# Fitting a minibinder to a cyclase

The surface we want to cover is a stretch of β-strands on a cyclase, bordered by loops and short helices. Much of it is hydrophobic, with charged side chains along the margins. Our minibinder has 64 residues and lays its own strands against this patch.

Target: MDSPYHRYPSGRDIGDLDIDELVLPGVVVDARGLEPYDELGVEVVPSDRELTNRAVLFNFGWDEHWDTEQYRSYPYISDALIDRLIDENVGLVGVDTINVDDHRNPSRPAHSRLLDEEIFIVENLTGLDALHGESFRLFAVPIKASQTAAMPIRAFAELD

Starting binder: MNRRYKIITDLENDKNITIKIFEKDGDLYILIRYKIGDIYIYFLYRYRHSIEKLEFLKELIVKN

Here is the predicted structure of the unmutated complex.
Amino acid sequence: MDSPYHRYPSGRDIGDLDIDELVLPGVVVDARGLEPYDELGVEVVPSDRELTNRAVLFNFGWDEHWDTEQYRSYPYISDALIDRLIDENVGLVGVDTINVDDHRNPSRPAHSRLLDEEIFIVENLTGLDALHGESFRLFAVPIKASQTAAMPIRAFAELD
Amino acid sequence: MNRRYKIITDLENDKNITIKIFEKDGDLYILIRYKIGDIYIYFLYRYRHSIEKLEFLKELIVKN
């Protein structure tokens, strides 16, 4: 079970990371009410919503299933939604599920496509309900503890 | 400067990693403790609101 992470090229350390990229204005998208394994469509985000250089956090409400069997049958984002996130030059994508991709799909399109565009991914978020309608800045702080491609992070929101 | 903070990672289910956030002299300090066996590794960051810069300050390793 993977912790939230930021992918790094092998052999680089925290000094190679521009950690200012991990502090950015955030927006929470309401994705609650889905069934297990539902695919989240692009319509969840209004076409006129500004996403550029923001942390876009999808609140599936799935953190309530943490430490249960149902946590593994999480909803995931669609290809059309990935298209929109890339087109808008989003800085970071966050989810309150264990994985942004459907684990049944070995191609892992969100990981492959978002990370290829240098869009960060944070998974296993909690408590996103409290951020709806709030102006906040996301801090996705890396933990310099390994030379692996997956790095644990801790995230918090700073509210005005 | 009455900023509020909401931790949005699952700290209660990952007891090996904790985070503390505090302000000092207008700067935000972020202290992360990572426990590996008997070893505690502390990472200290500072965010300076005036220049919007996050910087890593120090790492401290403590063995019990």

Every structure and binding effect here is a computed estimate that experiments would still have to confirm. In each round, a script applies a few changes to the current lead, the best design so far, and we compare the two.

## Ile17Leu/Ile21Leu/Phe43Tyr

For this variant, the predicted affinity improves. On the binder's second strand, Leu17 keeps the contacts with target Ile143 and Arg154, reaches Pro152, and adds a backbone hydrogen bond to Arg154. Leu21 still meets target Phe156, and Tyr43 still rests on target Ile143 and Lys144. Position 17 is the likeliest source of the gain, though we cannot separate the three. All carry forward.

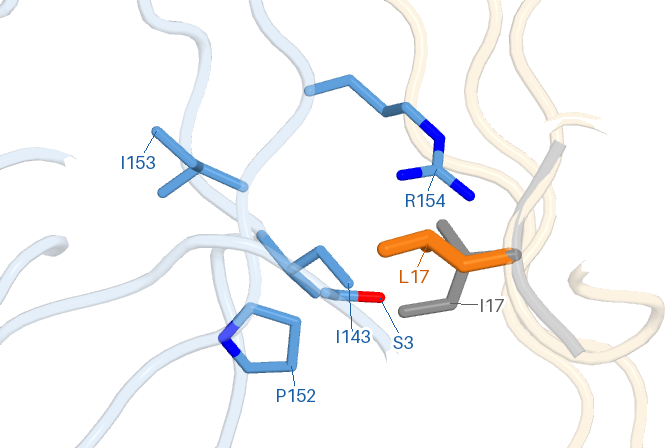
Ile17Leu near target Ile143, Pro152 and Arg154, with the old side chain gray, the new one orange and target residues blue. The close-ups each come from a single predicted structure, whose polar contacts are dashed; the description keeps to bonds found in a majority of the models.

## Thr9Ile/Tyr47Val

Relative to the current lead, this pair makes the predicted interaction much weaker, and no reliable pose emerges. In the lead, the binder's loop residue Thr9 touches target Pro4, Arg154 and Ala155, while Tyr47, on the fourth strand, spans target Val23, Arg137 and Phe139. Isoleucine lacks threonine's hydroxyl, and valine probably cannot match tyrosine's reach. We keep neither.

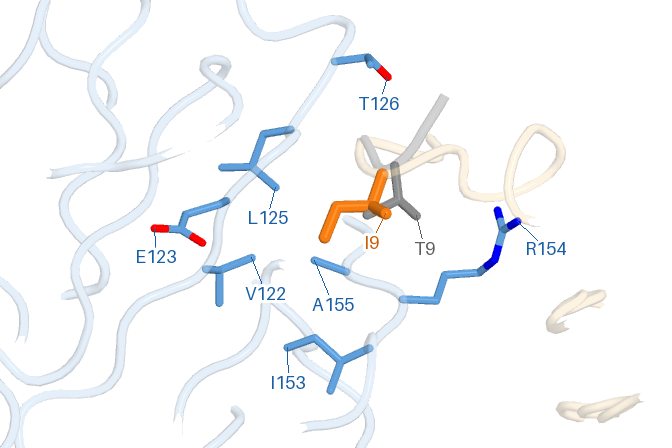
Thr9Ile near target Arg154 and Ala155.

## Tyr5Arg/Tyr34Val/Tyr47Leu

These changes hurt predicted binding badly, and the model cannot place the binder with confidence. Tyr5, on the first strand, normally lies against target Phe156 and hydrogen-bonds to Glu158. Tyr34 covers target Ile143, and Tyr47 covers the patch we just saw. Removing three aromatic rings plausibly strips away too much packing, so the lead stands.

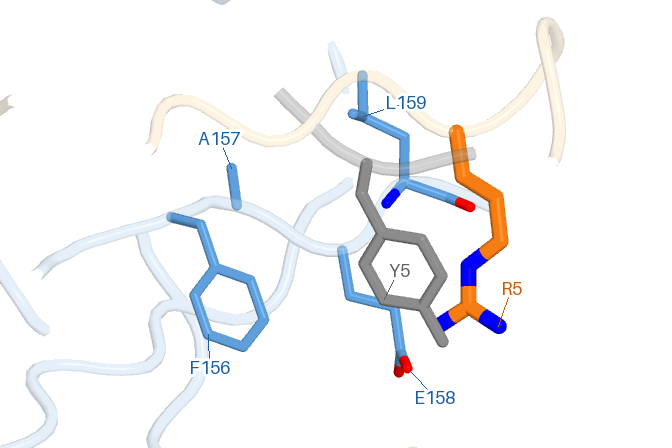
Tyr5Arg, laid onto the earlier design's pose, near target Phe156 and Glu158.

## Asn16Gln/Ile32His/Glu55Lys

If we apply this set, binding is expected to go down. His32, on the third strand, touches target Val141 and Ile143 just as isoleucine did, but a polar ring may suit those greasy neighbors less well. Binder position 16 has no stable contact either way, and Lys55 loses a glancing one with target Ile19. Binder Asp14 also loses its hydrogen bond to target Ser3. We discard the set.

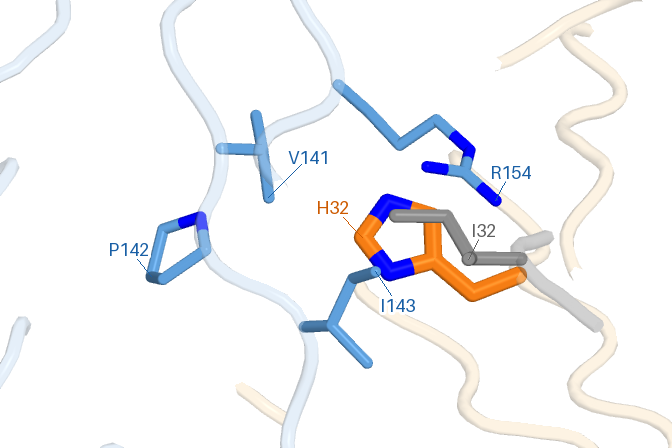
Ile32His near target Val141 and Ile143.

## Ile8Met/Tyr47Asn/Glu55Asp

Here the predicted affinity declines steeply, leaving no trustworthy pose. In the lead, binder Ile8 nestles among target Leu125, Leu128, Leu131, Ala155 and Phe156, and its backbone bonds to Thr126 and Ala155. Flexible methionine may fit less snugly, and small, polar asparagine is an unlikely substitute for Tyr47's ring. Glu55 only grazes the target. The lead is unchanged.

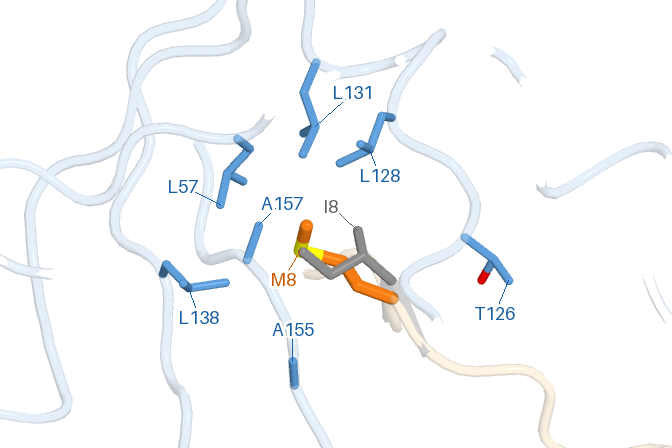
Ile8Met among target Leu128, Leu131 and Ala155.

## Lys6Val/Asn13Arg

Compared with the current lead, this pair strengthens the modelled interaction. Val6 retains the backbone pairing with target Ala157 and the contact with Leu131, and adds Leu159. Valine favors strands and suits those leucines. In the binder's loop, Asn13 has no steady partner, whereas the longer Arg13 lies on target Trp66 and hydrogen-bonds to Tyr71. Although binder Asp14 trades its salt bridge with target Arg154 for a backbone hydrogen bond, both changes join the lead.

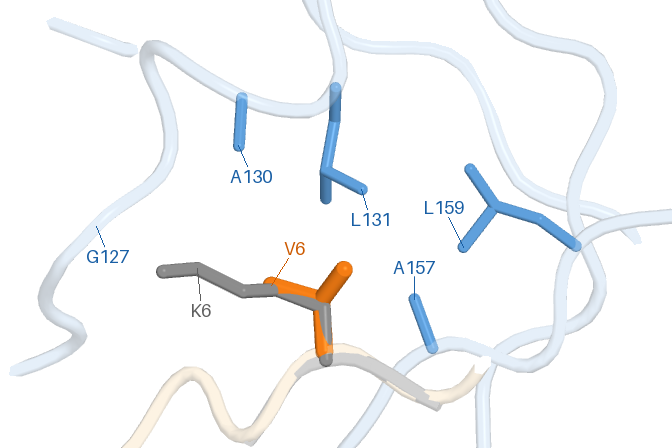
Lys6Val near target Leu131, Ala157 and Leu159.

## Thr9Val/Tyr47Phe/His49Arg

This combination sharply hurts predicted binding. Val9 and Phe47 still pack against the target, but each lacks a hydroxyl, and their hydrogen bonds to target Ala155 and Arg137, respectively, disappear. Arg49 replaces histidine's hydrogen bond to target Glu158 with a salt bridge, yet it also brings positive charge close to target Arg137. Lost bonds and repulsion could both contribute. None of these stays.

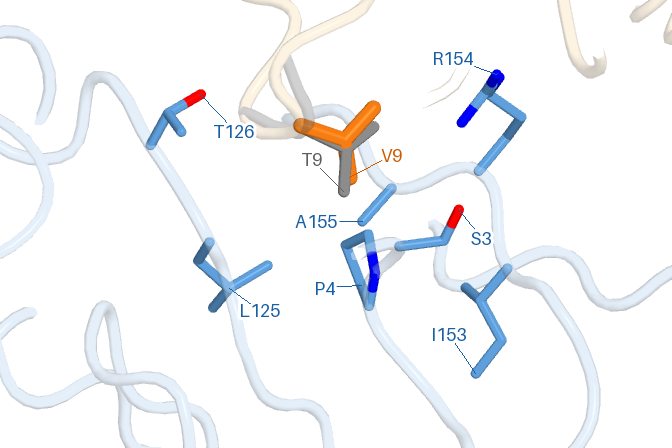
Thr9Val near target Pro4, Arg154 and Ala155.

## Asp14Gln/Leu54Gly

With these changes, binding is expected to drop a long way. Gln14 touches target Pro4 but loses the backbone hydrogen bond to Arg154. On the fifth strand, Gly54 keeps its backbone bond to target Asp20, but has no side chain to cover Ile19 and Val23. That probably leaves a hydrophobic gap, and glycine may loosen the strand too. We keep the lead.

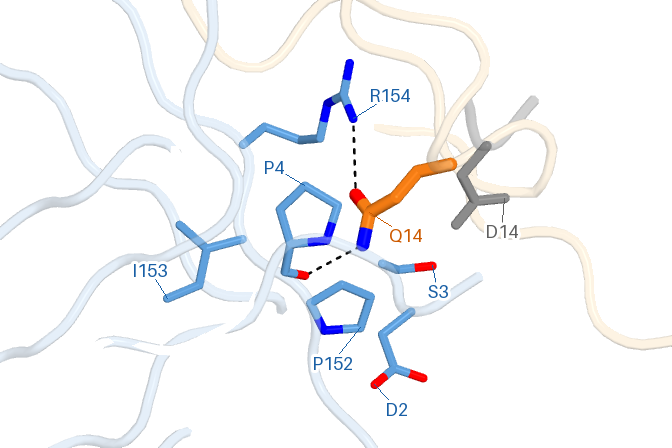
Asp14Gln near target Pro4 and Arg154.

## Leu28Trp/Tyr47Lys/His49Lys

For this variant, computed affinity falls heavily, and no convincing complex forms. In the lead, binder Leu28 fits against target Phe139 and Phe156, where tryptophan may be too bulky. The lysines remove Tyr47's ring and His49's ring, which contacts target Glu158, and would put positive charge near target Arg137. All three are dropped.

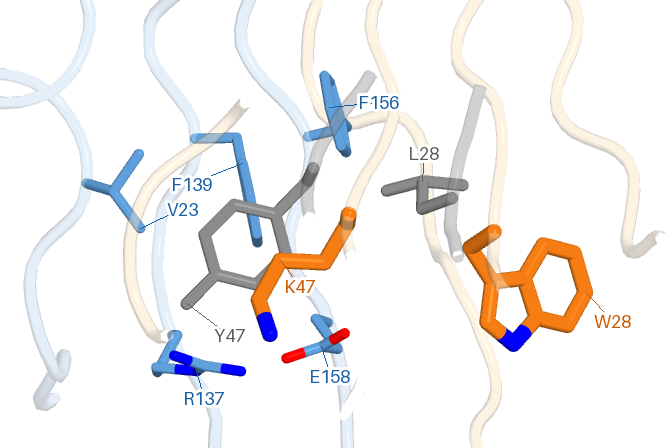
Tyr47Lys and Leu28Trp near target Arg137, Phe139 and Phe156.

## Arg4Glu/Ile19Leu

Against the current lead, this pair makes the predicted interaction stronger. Binder Glu4 keeps its packing and backbone pairing with target Leu159, but gives up the salt bridge to Glu134. Binder Leu19 touches target Arg154 and Phe156, as isoleucine did. An unfavorable approach between binder Glu23 and target Glu158 disappears, which may help, but the contacts do not clearly explain the gain. Both changes carry forward.

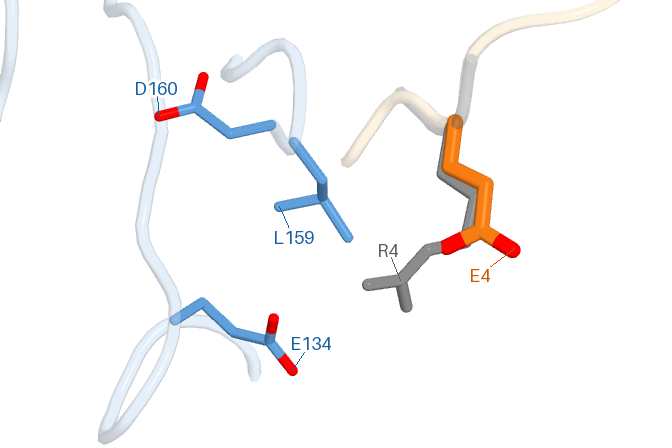
Arg4Glu near target Glu134 and Leu159.

## Glu4Arg/Arg13Glu/Leu54Val

These changes hurt modelled binding. Arg4 restores the salt bridge to target Glu134, but binder Glu23 again approaches target Glu158. Glu13 loses arginine's current contacts with target Asp2, Trp66 and the backbone of Asp63, perhaps because an acid is unwelcome among acids. The shorter Val54 holds target Ile19 but no longer reaches Val23. The lead stays.

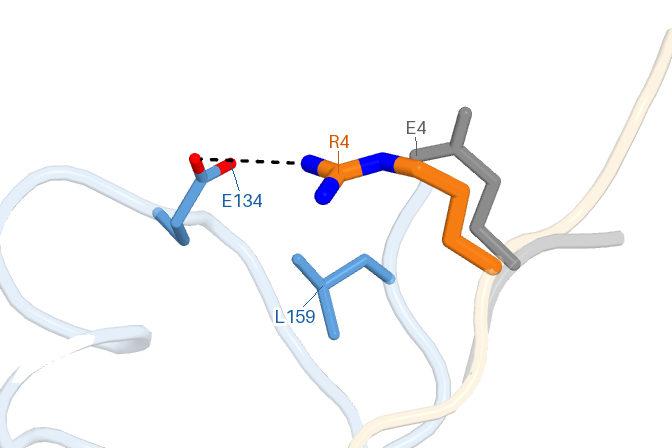
Glu4Arg near target Glu134 and Leu159.

## Leu28Phe/Tyr45Phe/Tyr47Leu

If these go into the binder, predicted binding goes far down, with no dependable pose. In the lead, binder Tyr45 packs against target Ile19 and Val141 and hydrogen-bonds to the backbone of Pro142, a bond that phenylalanine's side chain cannot make. Phe28 may crowd the target's phenylalanines, and Leu47 offers neither ring nor hydroxyl. We set the variant aside.

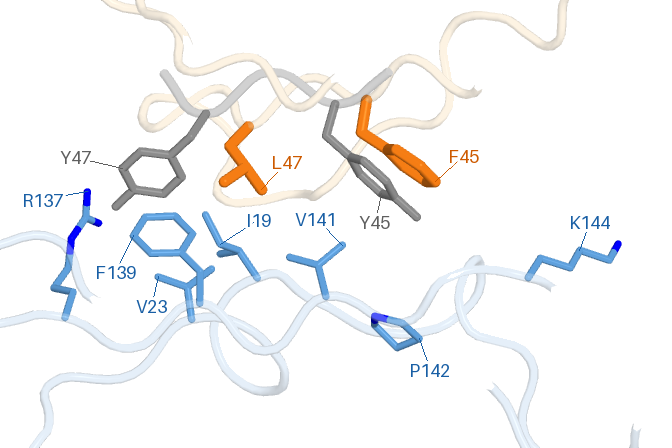
Tyr47Leu and Tyr45Phe near target Arg137, Phe139, Val141 and Pro142.

## Val6Trp/Arg13Lys

For this pair, the expected affinity declines. Trp6 keeps the backbone pairing and touches target Ala130 and Leu131, but loses Leu159. Lys13 still lies on target Trp66, without the contact to Asp2 or the bond to Asp63. Positive charge alone may not replace arginine's broad, hydrogen-bonding tip, though the tryptophan could equally be responsible. Neither is kept.

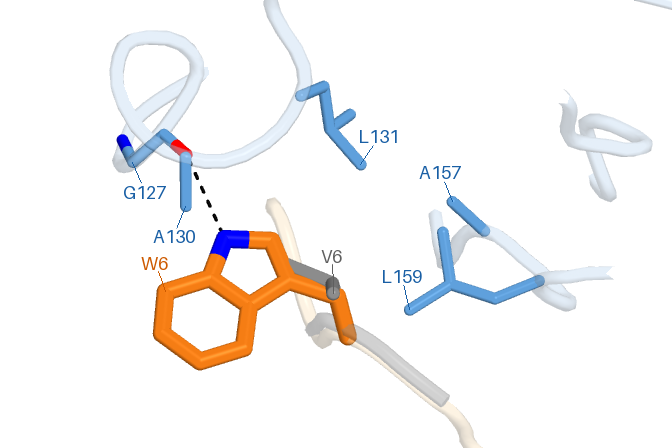
Val6Trp near target Ala130, Leu131 and Leu159.

## Lys53Leu/Phe56Ala/Glu59Asp

Relative to the current lead, this set greatly weakens the predicted interaction, and the pose becomes uncertain. All three sit on the binder's fifth strand. In the lead, Lys53 brushes target Asp20, Phe56 rests on target Lys144, and Glu59 has no lasting partner. These modest contacts hardly explain so large a loss, so the binder's own fold may be suffering. The lead holds.

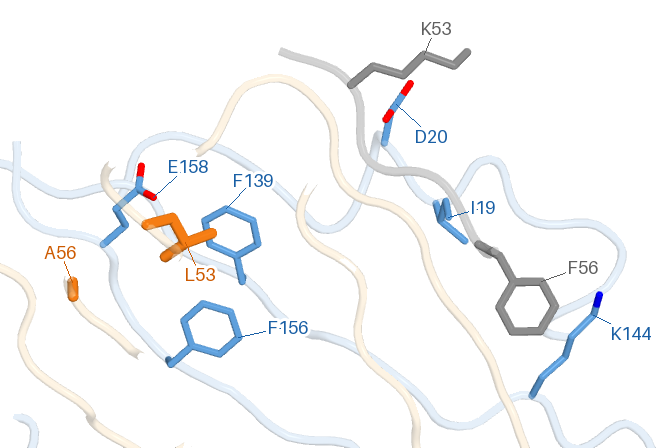
Lys53Leu and Phe56Ala, laid onto the earlier design's pose, near target Asp20 and Lys144.

## Ile7Val/Tyr34Asp/His49Asp

This trio does serious harm to computed binding. Binder position 7 only skims the target with either residue. Asp34 abandons tyrosine's packing on target Ile143. Asp49 lets go of target Glu158 and forms a salt bridge with Arg137, while binder Glu52 loses its own bridge to that arginine. The new charge pair seems a poor trade for the lost packing, and we reject the set.

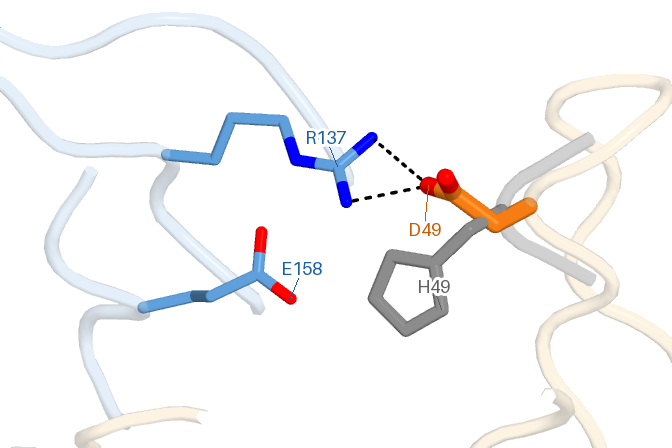
His49Asp near target Arg137 and Glu158.

## Ile8Leu/Leu11Asp/Leu60Lys

If we make these changes, binding is predicted to go up. Leu8 loses target Leu125 but keeps the other hydrophobic neighbors and its backbone bonds. In the same loop, Asp11 turns leucine's simple packing on target Arg154 into a salt bridge, and binder Thr9 gains a hydrogen bond to that arginine. Position 60 makes no regular target contact either way. Better polar pairing with Arg154 is a plausible explanation, and all three enter the lead.

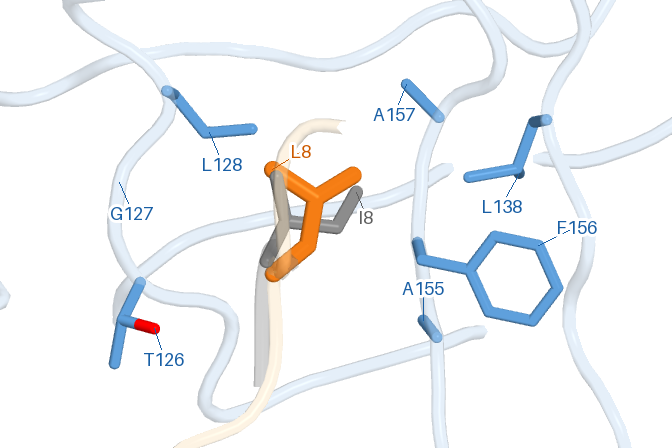
Ile8Leu near target Leu128, Ala155 and Phe156.

## Leu17Pro/Tyr34Leu

For this variant, predicted affinity holds roughly steady. Pro17 loses the backbone hydrogen bond to target Arg154, but still touches it and Pro152, and adds Ile143. Binder Asp14 picks up a salt bridge with target Arg154, perhaps compensating. Leu34 covers target Ile143 as tyrosine does, suggesting that a ring is optional here. With no clear gain, we keep the lead.

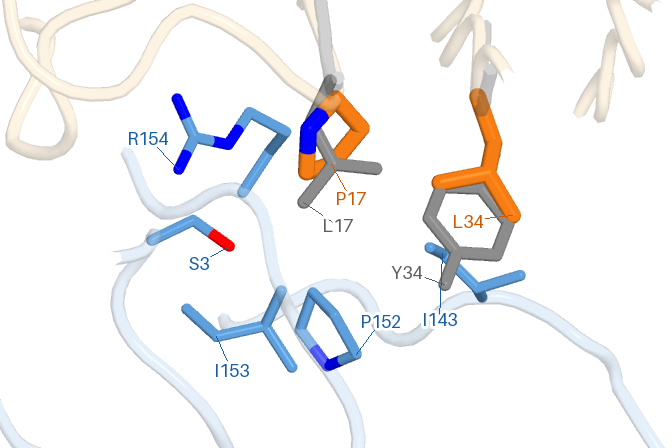
Leu17Pro and Tyr34Leu near target Ile143, Pro152 and Arg154.

## The final design

The best design overall combines Arg4Glu/Lys6Val/Ile8Leu/Leu11Asp/Asn13Arg/Ile17Leu/Ile19Leu/Ile21Leu/Phe43Tyr/Leu60Lys. It is predicted to bind far better than the starting binder, with a confidently modelled interface.

Final binder: MNREYVILTDDERDKNLTLKLFEKDGDLYILIRYKIGDIYIYYLYRYRHSIEKLEFLKEKIVKN

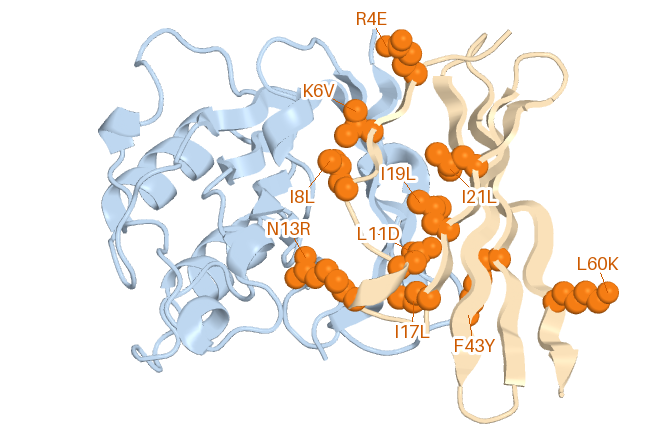
The final complex, with the target pale blue, the binder pale orange and side chains that differ from the start as orange spheres.

## What this target wants

Because changes always come in groups, our lessons about single positions are inferences. The predictions favor a binder whose residues 4 to 9 pair, backbone to backbone, with target Ala155, Ala157 and Leu159. They favor compact valine at binder position 6 and leucine at 8, facing the target's leucines. Aliphatic side chains at binder positions 28, 30 and 32 cover target Phe139, Val141 and Phe156, while Leu54 spans target Ile19 and Val23.

Around that core, the models favor specific polar partners: binder Thr9 and Asp11 for target Arg154, Arg13 for the area around target Trp66, and Tyr5 and His49 for target Glu158. Binder Tyr45 and Tyr47 supply both packing and hydrogen bonds. Every variant that replaces Tyr47 fares much worse in prediction, although each carries other changes too.

The predictions argue against bulky rings at binder positions 6 and 28, polar residues at 32 and 34, shorter side chains at 54, and positive charge near target Arg137. A new salt bridge does not guarantee a predicted gain; the favored designs keep the hydrophobic core covered and fit their charges around it.